Substitutions in an antibody Fv against a MerR-type protein

The target is a bacterial HTH MerR-type domain-containing protein.

Target sequence: MEKRNEDYSALLDVELLKKLVVGIGEVSRITGIPIRKIRYWEEKGIIQSQKDKEGTTRRYDYMNIKKILLIQEMLEEGFTLEASVKKVEKRLLTLNDMFKNLSNHLEDKSSNSEEK

Starting Fv, with VH and VL each numbered sequentially: VH: QVQLVQSGAEVKKPGASVKVSCKASGYNFLTSLIHWVRQAPGQGLEWMGRIYPHYGTTKYAPRLQDRVTMTRDTSTSTVYMELSSLRSEDTAVYYCARQDVDAPDGTGAFDYWGQGTTVTVSS VL: DVVMTQSPLSLPVTLGQPASISCKSSQSLLHSDGTNDLNWFQQRPGQSPRRLIYKGSNRDSGVPDRFSGSGSGTDFTLKISRVEAEDVGVYYCMQLLDFLRTFGQGTRLEIK

In silico complex, binder last:
């Protein structure tokens, strides 16, 4: 059995990635998008936060941060907010499917039963 | 206050080019698109294209894309629209108009317009 | 292309009376959140266009409340409840559904 370095599933752990969340201040810093704009998009149901058991801190996962970045890109192309959201949601479904497929492929390769 | 100030009137001959400027002030120049719209005498409004000053990226109306070029100078907060191979039907008033990308609800589309620049193409 | 059709093209109105301008789109401008990608503009004689209404029904700041926008999908209306002398000009609708912005032909409002 080879060392952990040949098991790339640890580097592409989709389940761990889903658990990595950040607060709105960090989202704003990462994306360059003002906090009030992020709050407005959440209010409209465009993005969704997670709250802890007490509801005191709003947290945003990778897919919501990616959605924010892609929506901003479409706005910069001149699309309206509503058109941008529609286009981005289609793209995110495709991206999420690619993550699932990639994770499954790496798990299959680590079994060392593949011909190629 | 948001203001878009355009260059003065131009008289050109067919086949020449014209370059119209639009100087922006009172807002973050880099976070709004600038659109160009023209109006021939007695006619309606025709969208020509837009530029996003942050990246200098452009989109043009298909009917004009071979003849129109939009550029910007971020140091002077100014965009330029150049129309080449002028024809008599290019005689119009040319307007710039703003679309604020940072307005969170999209309320910034075409909210401010320049005063217009008359371009006359006469043979 | 999204085609915008206005009617009437000429609208003579008695001072103080209501005015109504129709705008029809060749494609629905309605989004799932109930908003529409349609703006209305006023162009007074010799002036630049001025935005009156955005998203189909929202009045811009500084626009008198006698102006209102209504309609949804493909059929839109701009109403002026009491026409005043300063309302003379041409009114345009514009769609924002496509990056290629298109305008209605314009409705010329005149005091008779």

All structures and changes in binding described here are computational predictions, and none has been checked by experiment.

The first mutant carries VH Asp105Lys, reversing the charge of a CDR-H3 residue that rests against target Tyr40. The substitution is predicted to be deleterious, and the starting Fv remains the template. No reliable bound structure emerges, so the reason is uncertain, though repulsion from nearby target Lys44 is plausible.

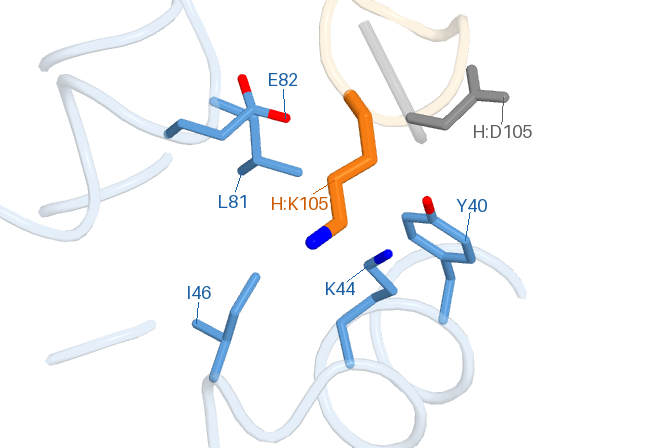
VH Asp105Lys overlaid on the template pose near target Tyr40 and Lys44, with the old side chain gray, the new one orange and target residues blue. Throughout, dashed lines are the polar contacts of just the one model drawn; some don't hold up in repeat predictions, and the text doesn't count them.

VH Leu33Tyr puts an aromatic ring in CDR-H1, where leucine lies against target Gly78. The predicted effect is deleterious, and leucine stays. The mutant cannot be placed on the target with confidence. Contact with glycine means a close approach to the backbone, which may leave little room for tyrosine.

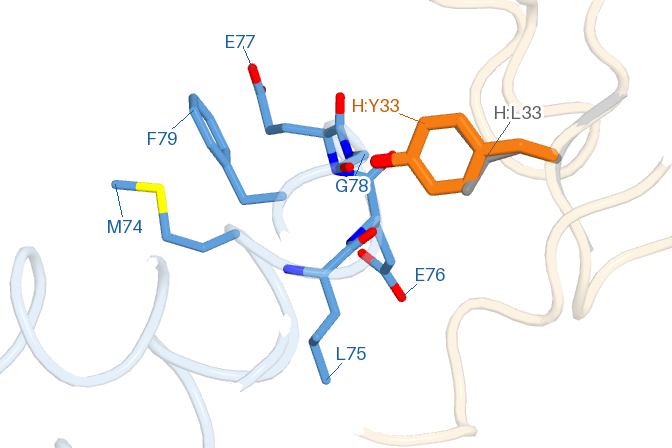
VH Leu33Tyr overlaid on the template pose beside target Met74 through Phe79.

VH Leu33Asn replaces the same leucine, next to target Gly78, with a polar residue of similar size. This too is predicted to be deleterious and is dropped. Its binding mode is unresolved, but the two results suggest that both leucine's shape and its nonpolar surface matter.

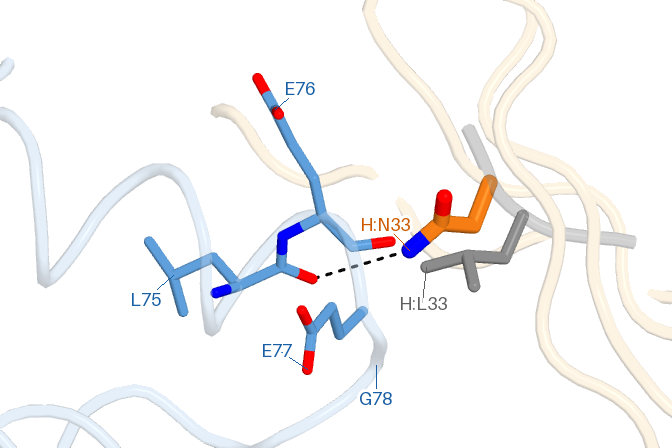
VH Leu33Asn with target Leu75 through Gly78.

In CDR-L3, VL Leu96Lys changes a side chain that packs against target Thr80. The prediction is deleterious, leaving the template unchanged. There is no dependable model of the complex, but partly burying a charge in place of a nonpolar contact would probably be costly.

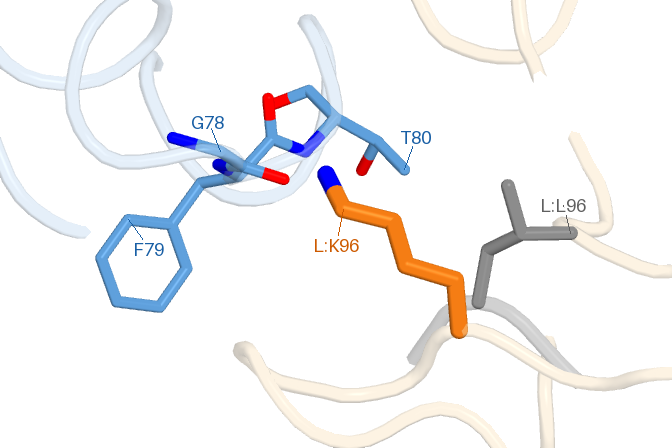
VL Leu96Lys overlaid on the template pose near target Gly78, Phe79 and Thr80.

The next mutant combines VH Leu33Thr and Lys59Tyr with VL His31Asn and Asp33Asn. In the template, VH Leu33 touches target Gly78, VH Lys59 forms a salt bridge with target Glu77, VL His31 lies against target Glu82 and Ala83, and VL Asp33 sits near the like charge of that Glu82. The set is predicted to be deleterious and is not kept. Lost packing and a lost salt bridge could outweigh any relief of repulsion, but the structure is uncertain and no single substitution can be blamed.

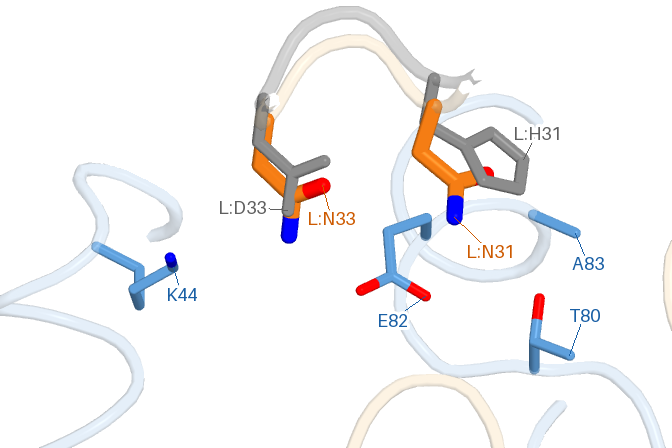
VL His31Asn and Asp33Asn overlaid on the template pose near target Thr80, Glu82 and Ala83.

VL Asp37Thr removes a CDR-L1 carboxylate that lies close to target Glu82 while touching and hydrogen-bonding to target Thr80. It is predicted to be deleterious, so aspartate stays. No clear binding mode is found. The bond to Thr80 may be worth more than the charge repulsion costs.

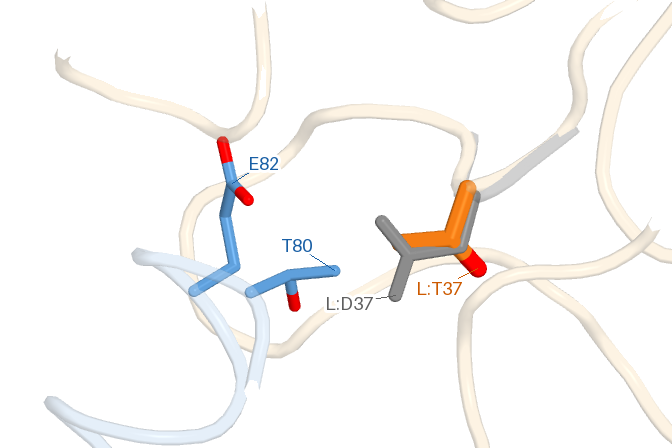
VL Asp37Thr overlaid on the template pose with target Thr80 and Glu82.

VH Arg50Thr shortens a CDR-H2 residue that lies along target Glu77 and hydrogen-bonds to its backbone. The change is predicted to be deleterious and is set aside. A short, branched threonine may be unable to reach Glu77, although the model is too uncertain to show this.

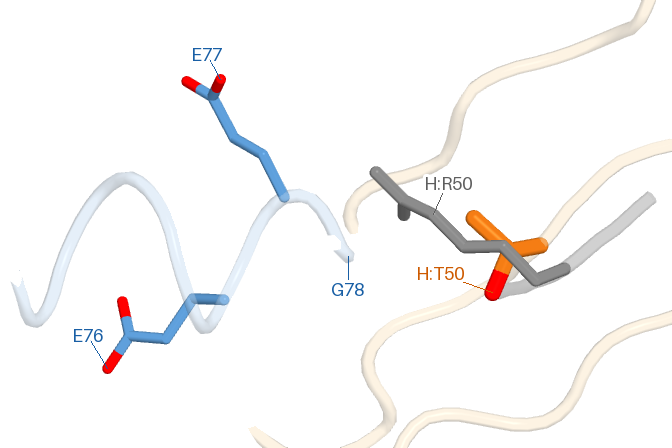
VH Arg50Thr with target Glu76, Glu77 and Gly78.

Also in CDR-H2, VH Tyr55Lys replaces a ring that only grazes target Glu76. This substitution is predicted to be beneficial, and the mutant becomes the template. Lysine forms a salt bridge with Glu76, so the gain probably comes from turning a marginal contact into a charge pair.

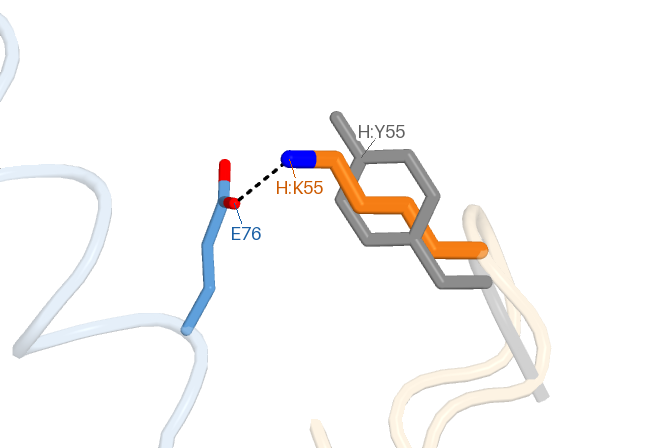
VH Tyr55Lys with target Glu76.

VH Leu33Val and Val101Tyr come together with VL Thr35Asn and Lys55Asn. VH Leu33 now rests on target Glu76, while VH Val101 packs against target Leu75 and Glu76 and hydrogen-bonds through its backbone to target Lys37. VL Thr35 brushes target Glu82, with which VL Lys55 forms a salt bridge. The combination is predicted to be strongly deleterious and is discarded. It yields no trustworthy complex. Crowding by tyrosine and loss of the salt bridge are both possible causes.

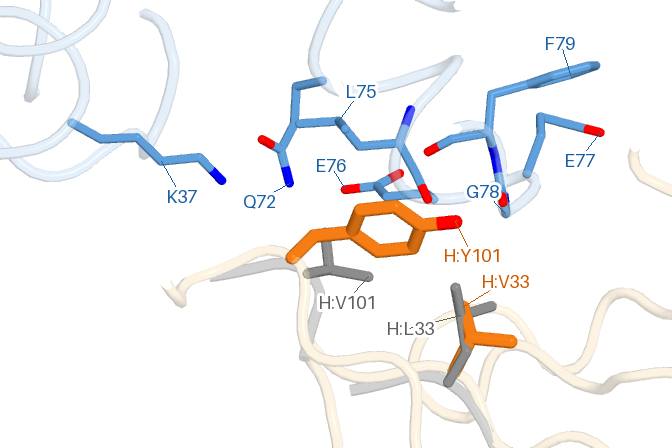
VH Val101Tyr and Leu33Val overlaid on the template pose near target Lys37, Leu75, Glu76 and Gly78.

VL Phe99Leu trims a CDR-L3 side chain that contacts target Phe79. The predicted effect is beneficial, and leucine enters the template. It packs against target Gly78 as well as Phe79, suggesting a closer fit to this loop.

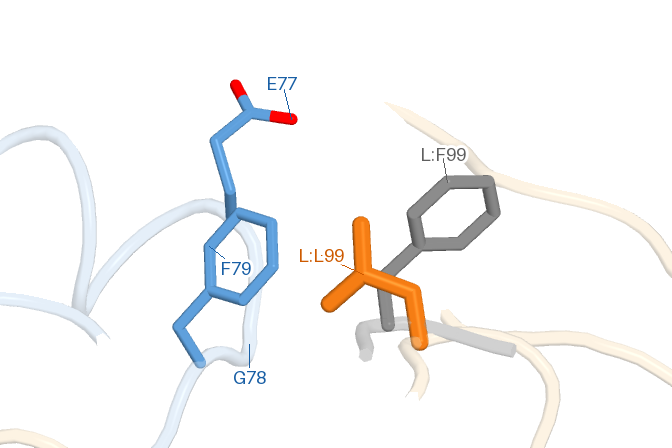
VL Phe99Leu with target Glu77, Gly78 and Phe79.

Another mutant carries VH Thr31Asn, Lys55Arg and Asp105Gly plus VL Leu96Asn. VH Thr31 has no consistent contact, VH Lys55 pairs with target Glu76, VH Asp105 touches target Tyr40, and VL Leu96 meets target Thr80. Together the changes are predicted to be strongly deleterious, and none is kept. The bound arrangement is unresolved. Since arginine preserves the charge, lost packing at Tyr40 and Thr80 seems a likelier cause, though the effects cannot be separated.

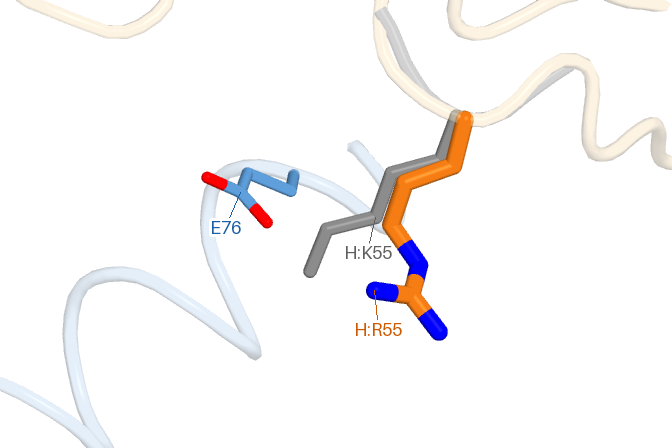
VH Lys55Arg overlaid on the template pose beside target Glu76.

VH Arg50Asn alters the arginine that, in this template, makes a salt bridge with target Glu77 alongside its packing and backbone hydrogen bond. The substitution is predicted to be neutral, and the template keeps arginine. Asparagine retains the hydrogen bond, and VH Lys59 now packs against Glu77. That may explain the tolerance, even though VH Asp102 loses a salt bridge to target Arg36 and VH Pro104 loses a backbone hydrogen bond to target Trp41.

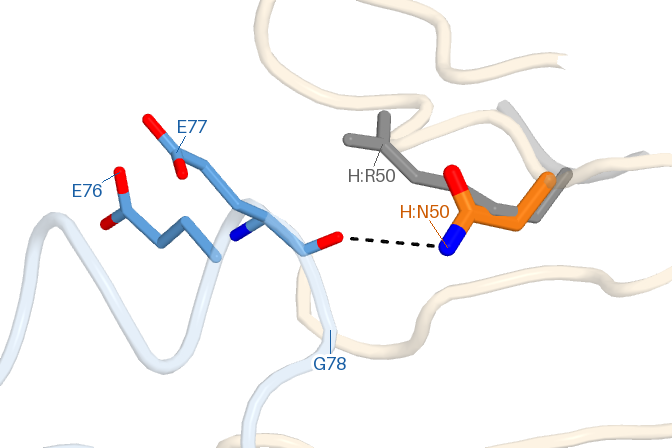
VH Arg50Asn with target Glu76, Glu77 and Gly78.

VH Val101Ile and Pro104Glu are combined with VL Asp33Asn and Leu99Tyr. Beforehand, VH Val101 contacts target Lys37, Leu75 and Glu76, and VH Pro104 contacts target Lys37, Tyr40 and Trp41. VL Asp33 sits near target Glu82, and VL Leu99 covers target Gly78 and Phe79. This mutant is predicted to be beneficial and becomes the template.

VH Ile101, VH Glu104 and VL Tyr99 preserve their predecessors' contacts. VH Glu104 adds a salt bridge to target Arg36, and VL Asn33 trades repulsion for a hydrogen bond to target Glu82, while VH Asp102 loses its salt bridge to target Lys37. Better charge matching is a reasonable explanation, but the credit belongs to the whole set.

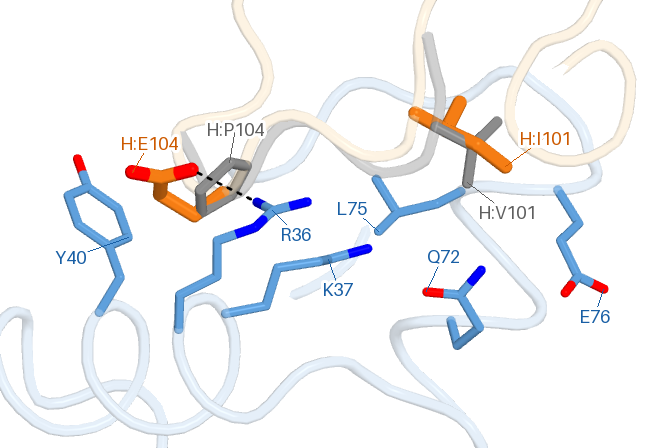
VH Pro104Glu and Val101Ile with target Arg36, Lys37, Tyr40, Leu75 and Glu76.

Next come VH Arg50Ser and Ile101Val with VL Asp37Ile and Tyr99Asp. The outgoing VH residues engage target Glu77 and target Lys37, Leu75 and Glu76, respectively. VL Asp37 bonds to target Thr80, and VL Tyr99 lies over target Gly78 and Phe79. The prediction is strongly deleterious, so the template stands. No convincing complex is obtained. Valine was tolerated earlier, which points tentatively to the other changes, all facing target Glu77 through Thr80.

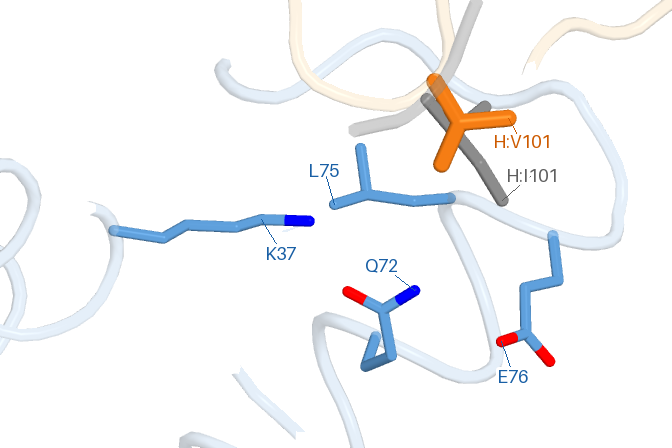
VH Ile101Val with target Lys37, Gln72, Leu75 and Glu76.

VH Asp102Pro replaces a CDR-H3 residue that holds target Arg36 through a salt bridge and a backbone hydrogen bond. On its own it is predicted to be strongly deleterious, and aspartate is retained. Proline makes only glancing contact with target Lys37. VH Gln99 and Asp105 stop packing against target Gly78 and Tyr40, respectively, and VH Glu104 loses its backbone bond to target Trp41. Proline has neither a charge nor a backbone NH, and its rigid ring probably reshapes the loop.

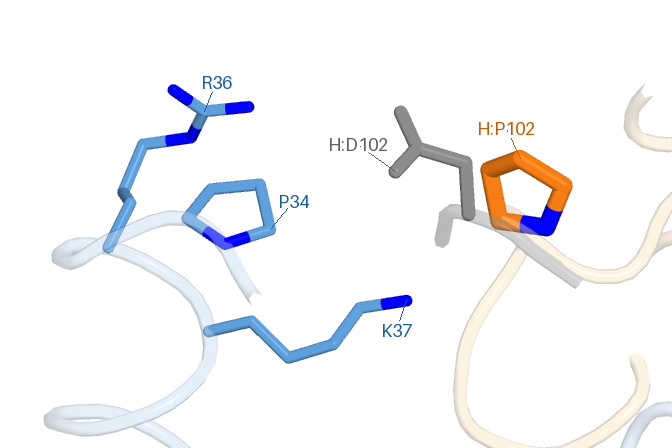
VH Asp102Pro with target Pro34, Arg36 and Lys37.

VH Arg50Leu and Glu104Asp are tried with VL His31Tyr and Lys55Arg. In the template, VH Arg50 engages target Glu77, and VH Glu104 pairs with target Arg36 while contacting Lys37, Tyr40 and Trp41. Both VL residues meet target Glu82, with the histidine also touching Ala83. The net effect is predicted to be neutral, and the template is unchanged.

VH Leu50 keeps only the packing against Glu77. VH Asp104 pairs with target Lys37, touches target Tyr40, Trp41 and Leu81, and hydrogen-bonds to Trp41. VL Tyr31 extends its packing to target Lys86, and VL Arg55 preserves the Glu82 salt bridge. Among other shifts, VH Asp102 regains its salt bridge to target Lys37 but loses its backbone bond to Arg36, and VH Gln99 lets go of target Gly78. Gains and losses appear to cancel.

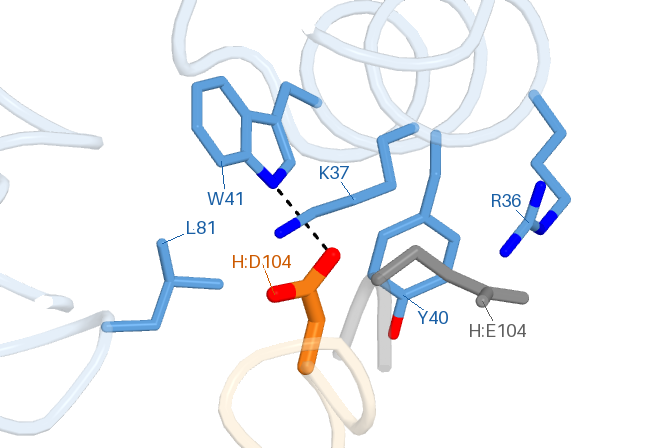
VH Glu104Asp with target Arg36, Lys37, Tyr40, Trp41 and Leu81.

VH Leu33Gln and Asp105Leu are joined by VL Thr35Ser and Arg101Tyr. Here VH Leu33 only skims target Leu75 through Gly78, and VH Asp105 rests on target Tyr40. VL Thr35 hydrogen-bonds to target Glu82, and VL Arg101 to the backbone of target Gly78. The mutant is predicted to be strongly deleterious and is dropped. Without a reliable structure the cause stays open, though losing the arginine's bond to the target backbone may contribute.

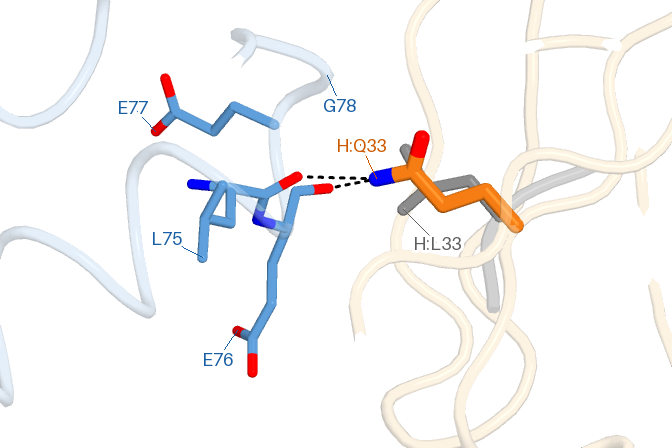
VH Leu33Gln with target Leu75 through Gly78.

The best design overall differs from the start by VH Tyr55Lys, Val101Ile and Pro104Glu and by VL Asp33Asn and Phe99Tyr. It is predicted to bind far better than the starting Fv, and its interface is modelled with moderate confidence.

Its sequence is: VH: QVQLVQSGAEVKKPGASVKVSCKASGYNFLTSLIHWVRQAPGQGLEWMGRIYPHKGTTKYAPRLQDRVTMTRDTSTSTVYMELSSLRSEDTAVYYCARQDIDAEDGTGAFDYWGQGTTVTVSS VL: DVVMTQSPLSLPVTLGQPASISCKSSQSLLHSNGTNDLNWFQQRPGQSPRRLIYKGSNRDSGVPDRFSGSGSGTDFTLKISRVEAEDVGVYYCMQLLDYLRTFGQGTRLEIK

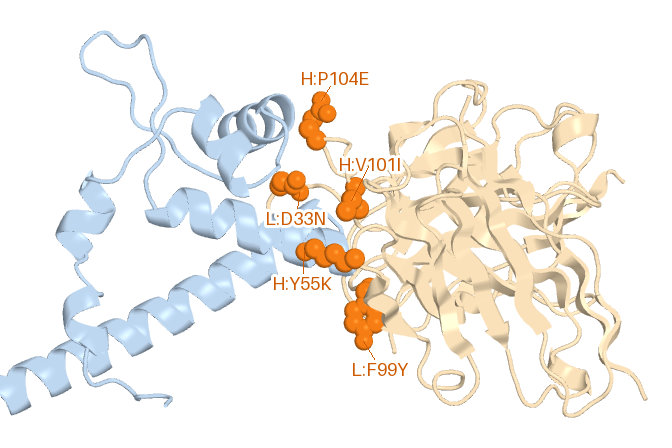
The whole final complex, with the target pale blue, the binder pale orange and side chains that differ from the start as orange spheres.

The predictions favor a binder that matches this target's charged patches. Target Glu76 and Glu77 suit lysines at VH 55 and 59, with VH Tyr52 hydrogen-bonding to Glu76. The target helix bearing Arg36, Lys37 and Tyr40 suits an acidic CDR-H3, with VH Asp102, Glu104 and Asp105. Around target Glu82, the models favor a positive charge at VL 55, neutral hydrogen-bond donors at VL 33 and 35, and a ring at VL 31, although these positions changed only in combination.

Along target Leu75 through Thr80, close packing and hydrogen bonds appear to matter. The preferred residues are leucine at VH 33 and VL 96, isoleucine or valine at VH 101, and leucine or tyrosine at VL 99. VH Gln99 and VL Arg101 bond to the backbone of target Gly78, and VL Asp37 bonds to target Thr80. VH 50 seems to need contact with target Glu77 more than a charge, since asparagine, or leucine within a combination, can stand in for arginine.

The predictions argue most strongly against proline at VH 102 among the single substitutions. They also disfavor lysine at VH 105 or VL 96, tyrosine or asparagine at VH 33, and threonine at VH 50 or VL 37. That last case suggests checking what else a residue does before removing it for sitting near a like charge.